The binder covers a face of β-strands and an adjoining loop on small ribosomal subunit protein eS24 from Candidatus Bathyarchaeota, a surface that mixes hydrophobic and charged side chains. The binder is a nanobody, numbered sequentially rather than by an antibody scheme.

Target sequence: MEIKFVSVKKNPLLNRKEVDFLIEQYSTKTPSRLEVKRKIAAEMKSSEETVFVKKMKTLTGSNITVGIANIYETSKIAELIEPEHIKKRNLKKEKKEEEAKK

Starting nanobody: QVQLQESGGGLVQAGGSLRLSCAASGSVSERWILTWYRQAPGKQREWVATMFSNGTTRYASSVEGRFTLSRDNAKNTVYLQMNSLKPEDTAVYYCNLEYEDGDYWGQGTQVTVSS

Folding the sequences together gives this model.
Amino acid sequence: MEIKFVSVKKNPLLNRKEVDFLIEQYSTKTPSRLEVKRKIAAEMKSSEETVFVKKMKTLTGSNITVGIANIYETSKIAELIEPEHIKKRNLKKEKKEEEAKK
Amino acid sequence: QVQLQESGGGLVQAGGSLRLSCAASGSVSERWILTWYRQAPGKQREWVATMFSNGTTRYASSVEGRFTLSRDNAKNTVYLQMNSLKPEDTAVYYCNLEYEDGDYWGQGTQVTVSS
Repeated sequence: MEIKFVSVKKNPLLNRKEVDFLIEQYSTKTPSRLEVKRKIAAEMKSSEETVFVKKMKTLTGSNITVGIANIYETSKIAELIEPEHIKKRNLKKEKKEEEAKK
Repeated sequence: QVQLQESGGGLVQAGGSLRLSCAASGSVSERWILTWYRQAPGKQREWVATMFSNGTTRYASSVEGRFTLSRDNAKNTVYLQMNSLKPEDTAVYYCNLEYEDGDYWGQGTQVTVSS
């Protein structure tokens, strides 16, 4: 997959970067949130733990996915600011499996 | 809650122009993605054009150069200017507004391009 950052806006009040992104796919598979998190972290030279994909959607009839993410300076800041329902959306598949087995 | 209303569809001859509107009412966030789709009878809905909240636009290759997105923030309205219309542009056009916590659709507006 190839990711393009449409907008990168620094928010110093919340100690984060706010990104709008577009993904062009080489296949018909929609990228997972985890794959997108990892790609954003690599491209922005950040860790996966500070990247939160808030929304992503594949544009029907295209090979394009668009979305919105936050990239925090630290995971401590992310824990303080990012809403819990977004943190849950950004859980790894393996973490979701562990929670279900409890 | 957000409600979307499309308008501006109709019948036009090939080579003609129409301007579609997508008006949003209700509480609109500053971080949004607005997308136009179209669906012809018996076909899958397909992407037409997208505007990001910073004003950046992207277009499907089939419409690039002929269709242009613009907006009027005072009216909470995004426009799709459609020029050099072709019979293959005939479809119901839908606008879609994506927030982080919401996914809203209009009812659609019919565009018919005669030869």

All structures and binding changes here are computed, with nothing measured at the bench. Each candidate mutates the running best, initially the starting nanobody. Residues belong to the binder unless marked as the target's.

## Candidate 1

Q: Compare N54Y/R58Y/Y99Q with the running best: which is predicted to bind more tightly?

A: Neither; they look equivalent. In CDR2, Tyr54 packs against target Ser7 and Lys9 and hydrogen-bonds to target Glu18, while Tyr58 replaces a like-charge encounter with a hydrogen bond to target Lys4. Gln99 remains peripheral. The added contacts bring no evident gain, and the starting design stays.

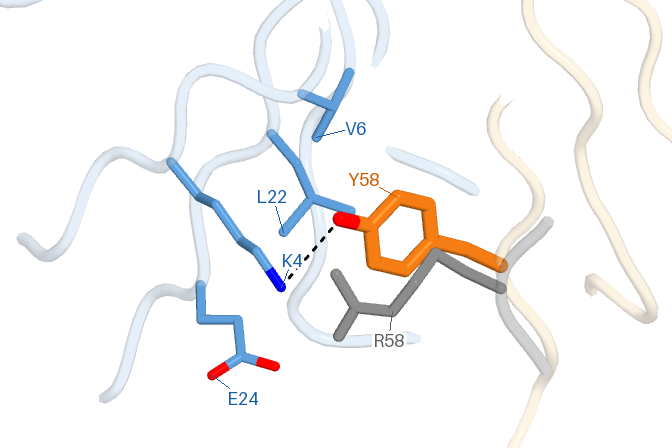
R58Y beside target Lys4, Val6 and Leu22, with the old side chain gray, the new orange and target residues blue. Each close-up shows one of several predicted models, with close polar atoms joined by dashes; only those that persist from model to model count as bonds in the text.

## Candidate 2

Q: Is T35P/N54H/D103W expected to increase affinity?

A: No; a decrease is expected. Pro35 and His54 add packing, but Trp103 in CDR3 gives up a salt bridge to target Lys57 and finds no lasting partner. That loss, or proline straining the backbone, may be responsible.

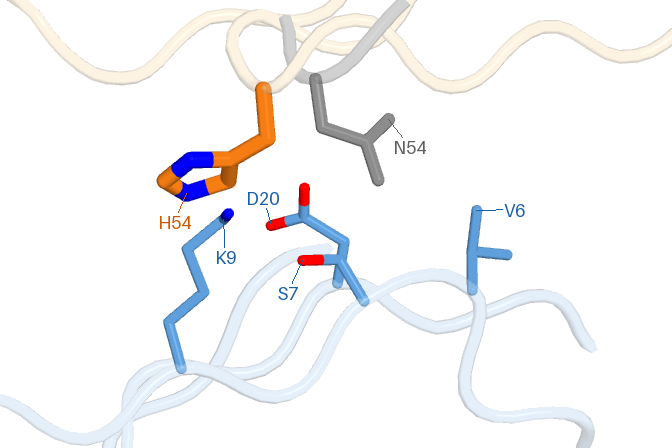
N54H near target Val6, Ser7 and Lys9.

## Candidate 3

Q: How does R58E/E98K affect predicted affinity?

A: It falls sharply. Glu58 gains a salt bridge to target Lys4, but Lys98 in CDR3 forfeits bridges to target Lys55 and Lys57. Placing a positive charge beside those lysines probably outweighs the gain.

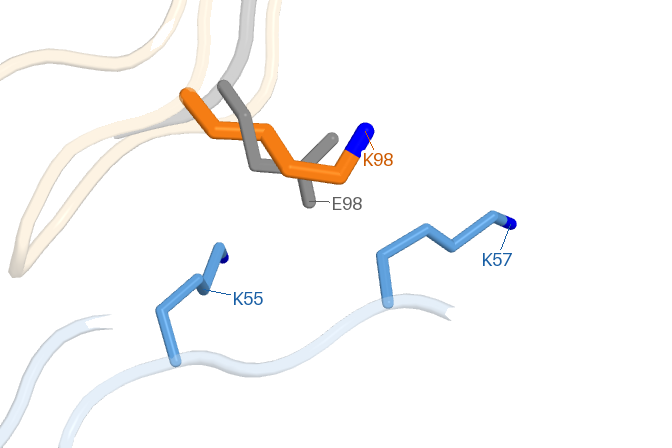
E98K beside target Lys55 and Lys57.

## Candidate 4

Q: Is modelled binding increased, decreased or unchanged by T35V/R58K?

A: Increased, making this the running best. Val35 in CDR1 rests against target Leu59, which threonine only grazes. Lys58 keeps contact with target Leu22 and trades arginine's proximity to target Lys4 for a salt bridge with target Glu24. Either mutation could supply the benefit.

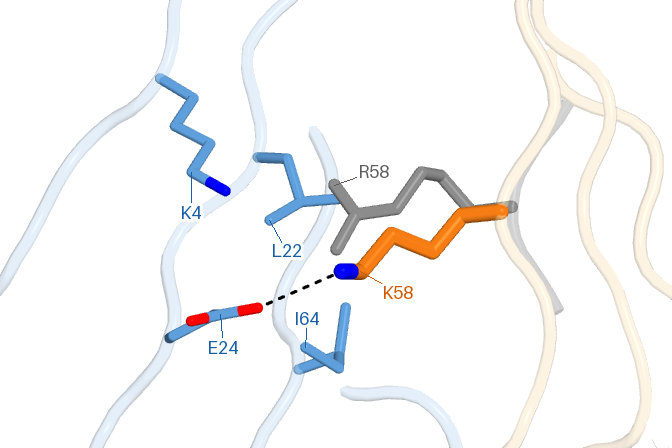
R58K among target Lys4, Leu22 and Glu24.

## Candidate 5

Q: Which is predicted to bind more tightly, R31K/N96Q or the running best?

A: The running best, by far. Arg31 in CDR1 hydrogen-bonds to target Asn70 and the backbone of target Val19 and Ala69. Lys31 offers only a salt bridge to target Asp20, and Gln96 scarcely reaches the target. Lysine probably cannot replace arginine's broad array of hydrogen-bond donors.

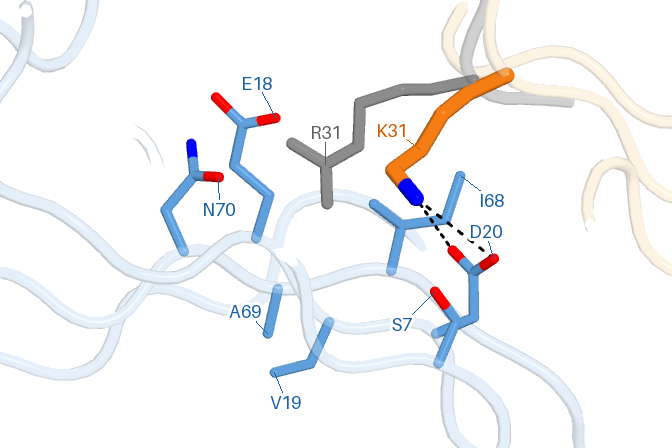
R31K with target Val19, Asp20, Ala69 and Asn70.

## Candidate 6

Q: Is I33Y/Y99W expected to raise affinity?

A: No; a large decrease is expected. Ile33 in CDR1 lies against target Val66 and Gly67, whereas tyrosine keeps only the valine contact. Framework Tyr37 also loses target Leu59. Although Trp99 gains a backbone hydrogen bond to target Lys55, the larger rings may disturb the fit.

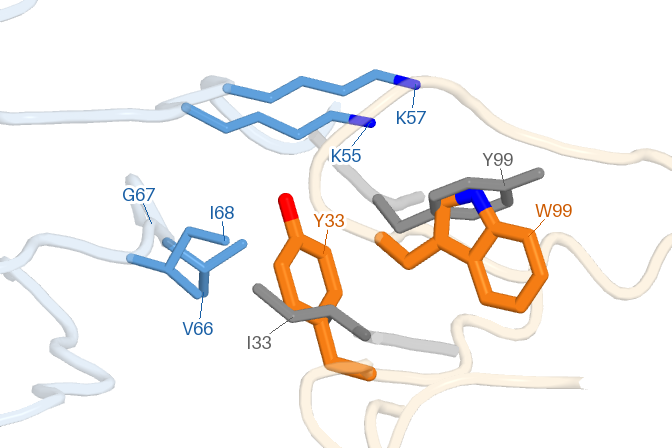
I33Y/Y99W near target Lys55, Val66 and Gly67.

## Candidate 7

Q: What does Y99I/D103S do to computed affinity?

A: It increases, and both mutations carry forward. Ile99 makes a backbone hydrogen bond to target Lys55, which Tyr99 merely brushes, while Ser103 surrenders the salt bridge to target Lys57. The smaller residue at 99 may let CDR3 settle better, though its effect is not isolated.

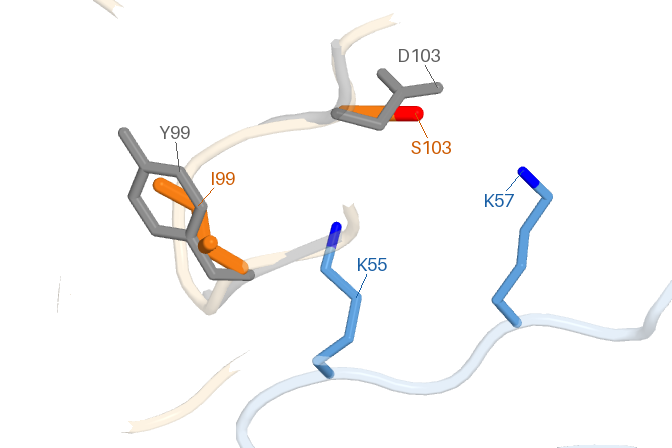
Y99I/D103S beside target Lys55 and Lys57.

## Candidate 8

Q: Does N54V/K58R/E98L leave predicted binding increased, decreased or unchanged?

A: Essentially unchanged, so the running best stays. Val54 loses a hydrogen bond to the backbone of target Val6, and Arg58 lacks the bridge to target Glu24. Leu98 lies along target Lys55 and Lys57 without glutamate's salt bridges. Nonpolar packing may offset the polar losses.

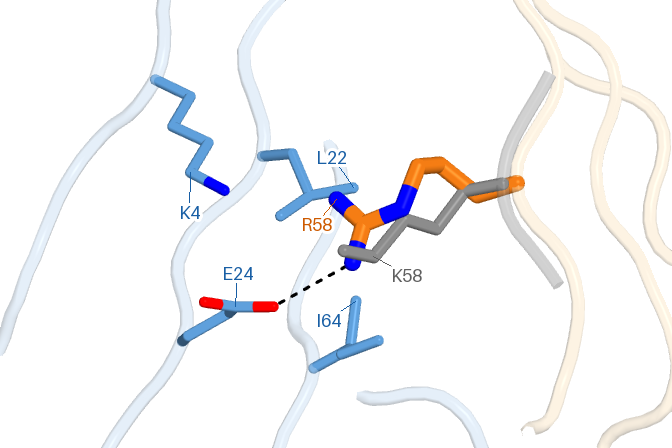
K58R near target Lys4, Leu22 and Glu24.

## Candidate 9

Q: Compare N54V/E98L/S103D with the running best: which has tighter modelled binding?

A: Neither stands out, and nothing carries forward. Val54 and Leu98 again shed their predecessors' polar contacts, and Ile99 loses its backbone hydrogen bond. Asp103 restores a salt bridge to target Lys57, perhaps compensating in part.

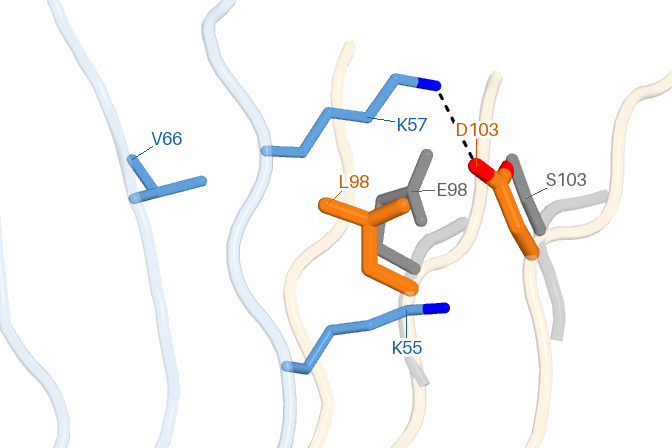
E98L/S103D with target Lys55, Lys57 and Val66.

## Candidate 10

Q: Is V35T/E98L/S103D expected to increase affinity?

A: Yes, an increase is expected, and this becomes the running best. Leu98 leans on target Lys55, Asp103 pairs with target Lys57, and Thr35 eases off target Leu59. Elsewhere, Trp105 meets target Lys57 and Arg31 bridges to target Asp20, although backbone hydrogen bonds to target Lys55 disappear. Only Thr35 and Asn54 distinguish this from the previous candidate, so one or both appear to matter here.

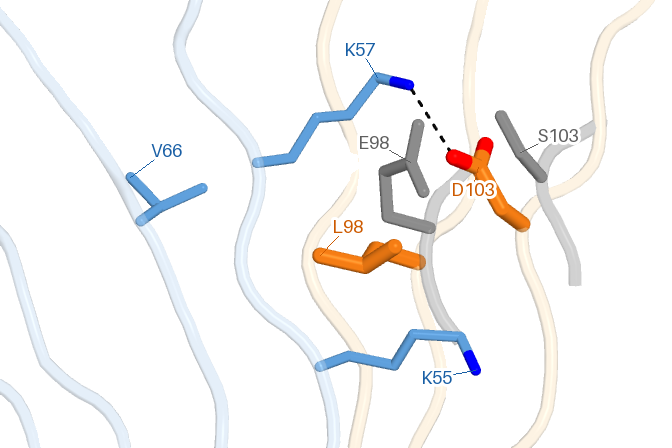
E98L/S103D beside target Lys55, Lys57 and Val66.

## Candidate 11

Q: How does T35I/F52W/G102A affect predicted affinity?

A: It decreases. Ile35 gains packing against target Leu59, Trp52 in CDR2 keeps phenylalanine's partners, and Ala102 stays marginal. Target Lys57 loses binder Trp105 but gains binder Asn96 and Leu98. These contacts do not clearly explain the decline.

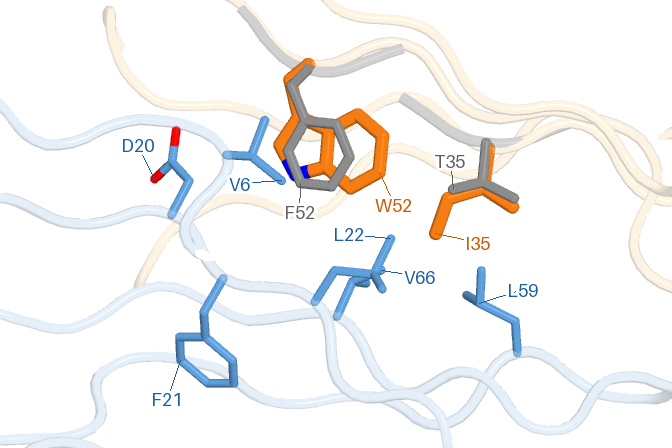
F52W/T35I with target Val6, Leu22, Leu59 and Val66.

## Candidate 12

Q: Is computed binding increased, decreased or unchanged by N54A/I99T/E100R?

A: Decreased. Glu100 touches target Lys54 and hydrogen-bonds to target Asn70; arginine instead sits near the like-charged target Arg16. Arg31 shifts its hydrogen bonds away from target Ala69 and Asn70, Ala54 loses the bond to target Val6, and Thr99 changes little. Repulsion and rearranged hydrogen bonds are plausible causes.

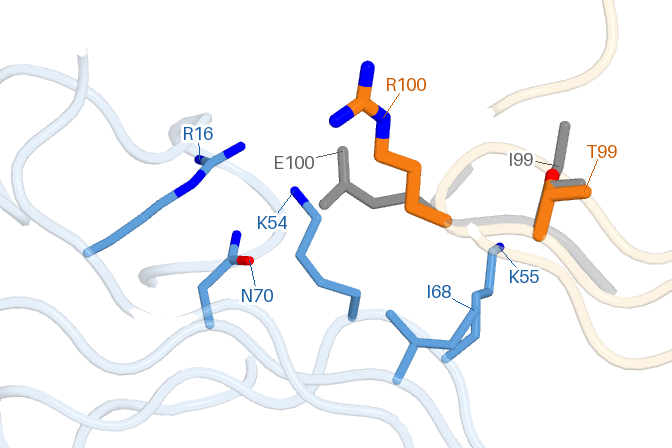
E100R/I99T near target Arg16, Lys54 and Asn70.

## Candidate 13

Q: Which is predicted to bind more tightly, F52A/G102E or the running best?

A: The running best, by a wide margin. The candidate cannot be placed reliably on the target, so its contacts are unknown. Alanine removes a ring that spans target Val6, Asp20, Leu22 and Val66, probably leaving a gap, but Glu102 may also contribute.

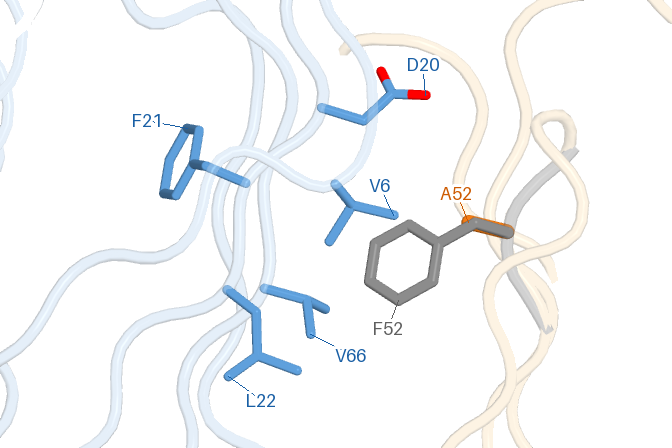
F52A laid onto the earlier design's pose, with target Val6, Asp20, Leu22 and Val66.

## Candidate 14

Q: Is F52W/T56V/I99T expected to raise affinity?

A: No; little change is expected, and the running best stays. Trp52 covers the same patch as phenylalanine, Val56 keeps threonine's contact with target Val6, and Thr99 remains peripheral. Trp105 loses target Lys57 without evident cost. Tryptophan at 52 and threonine at 99 thus seem tolerable, at least in this combination.

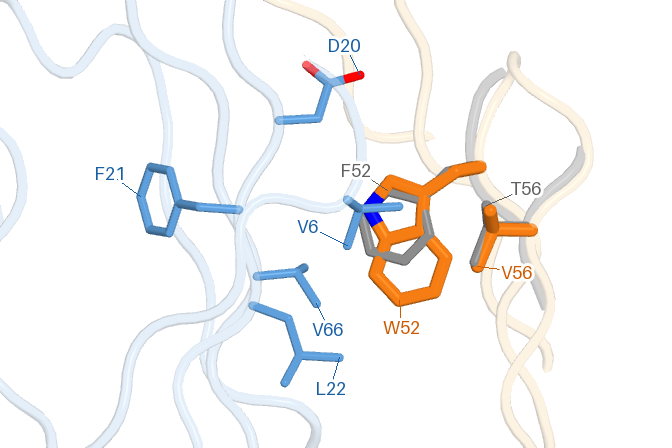
F52W/T56V among target Val6, Leu22 and Val66.

## Candidate 15

Q: What does L98E/I99Y do to modelled affinity?

A: It drops steeply. Glu98 regains salt bridges to target Lys55 and Lys57, while Tyr99 hardly engages. Arg31 loses its bridge to target Asp20, and Trp105 leaves target Lys57. The leucine–isoleucine pair may position CDR3 in a way that matters more than the recovered bridges.

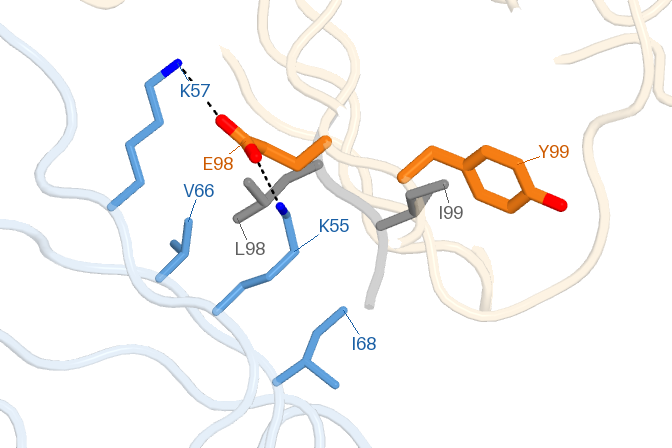
L98E/I99Y beside target Lys55, Lys57 and Ile68.

## Candidate 16

Q: Is predicted binding increased, decreased or unchanged by T50D/S53K?

A: Decreased. In CDR2, Asp50 presses a charge against hydrophobic target Leu59, which threonine only skims, and Lys53 finds no stable partner. Tyr37 loses that leucine, and Arg31 its salt bridge. Stripping water from the aspartate may be costly.

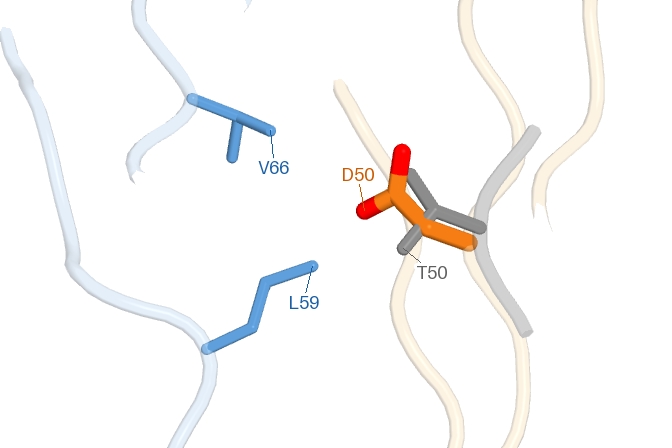
T50D near target Leu59 and Val66.

## What the target wants

The overall best is candidate 10, predicted to bind far better than the start. Its net mutations are R58K/E98L/Y99I.

Final sequence: QVQLQESGGGLVQAGGSLRLSCAASGSVSERWILTWYRQAPGKQREWVATMFSNGTTKYASSVEGRFTLSRDNAKNTVYLQMNSLKPEDTAVYYCNLLIEDGDYWGQGTQVTVSS

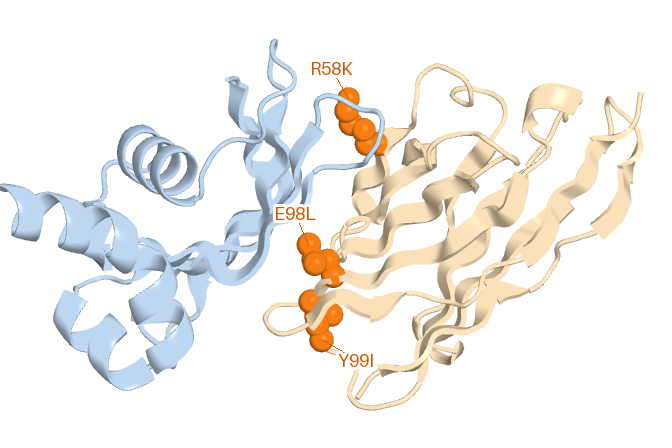
The final complex, with the target pale blue, the binder pale orange and side chains differing from the start as orange spheres.

The predictions favor a hydrophobic center: compact Ile33 against target Val66, an aromatic ring at 52 over target Val6 and Leu22, and framework Tyr37 and Trp47 (neither varied) on the loop around target Leu59.

Around it, they favor Arg31 for multiple hydrogen bonds, Lys58 facing target Glu24, and Glu100 near target Lys54 and Asn70. In CDR3, Leu98 with Ile99 is strongly preferred to glutamate with tyrosine. Asp103 pairs with target Lys57, though serine also appears there in an improved design.

They disfavor positive charge at 98 or 100, lysine at 31, a bulky ring at 33, alanine at 52 and an acid against target Leu59. Each warning is inferred from mutations made in combination.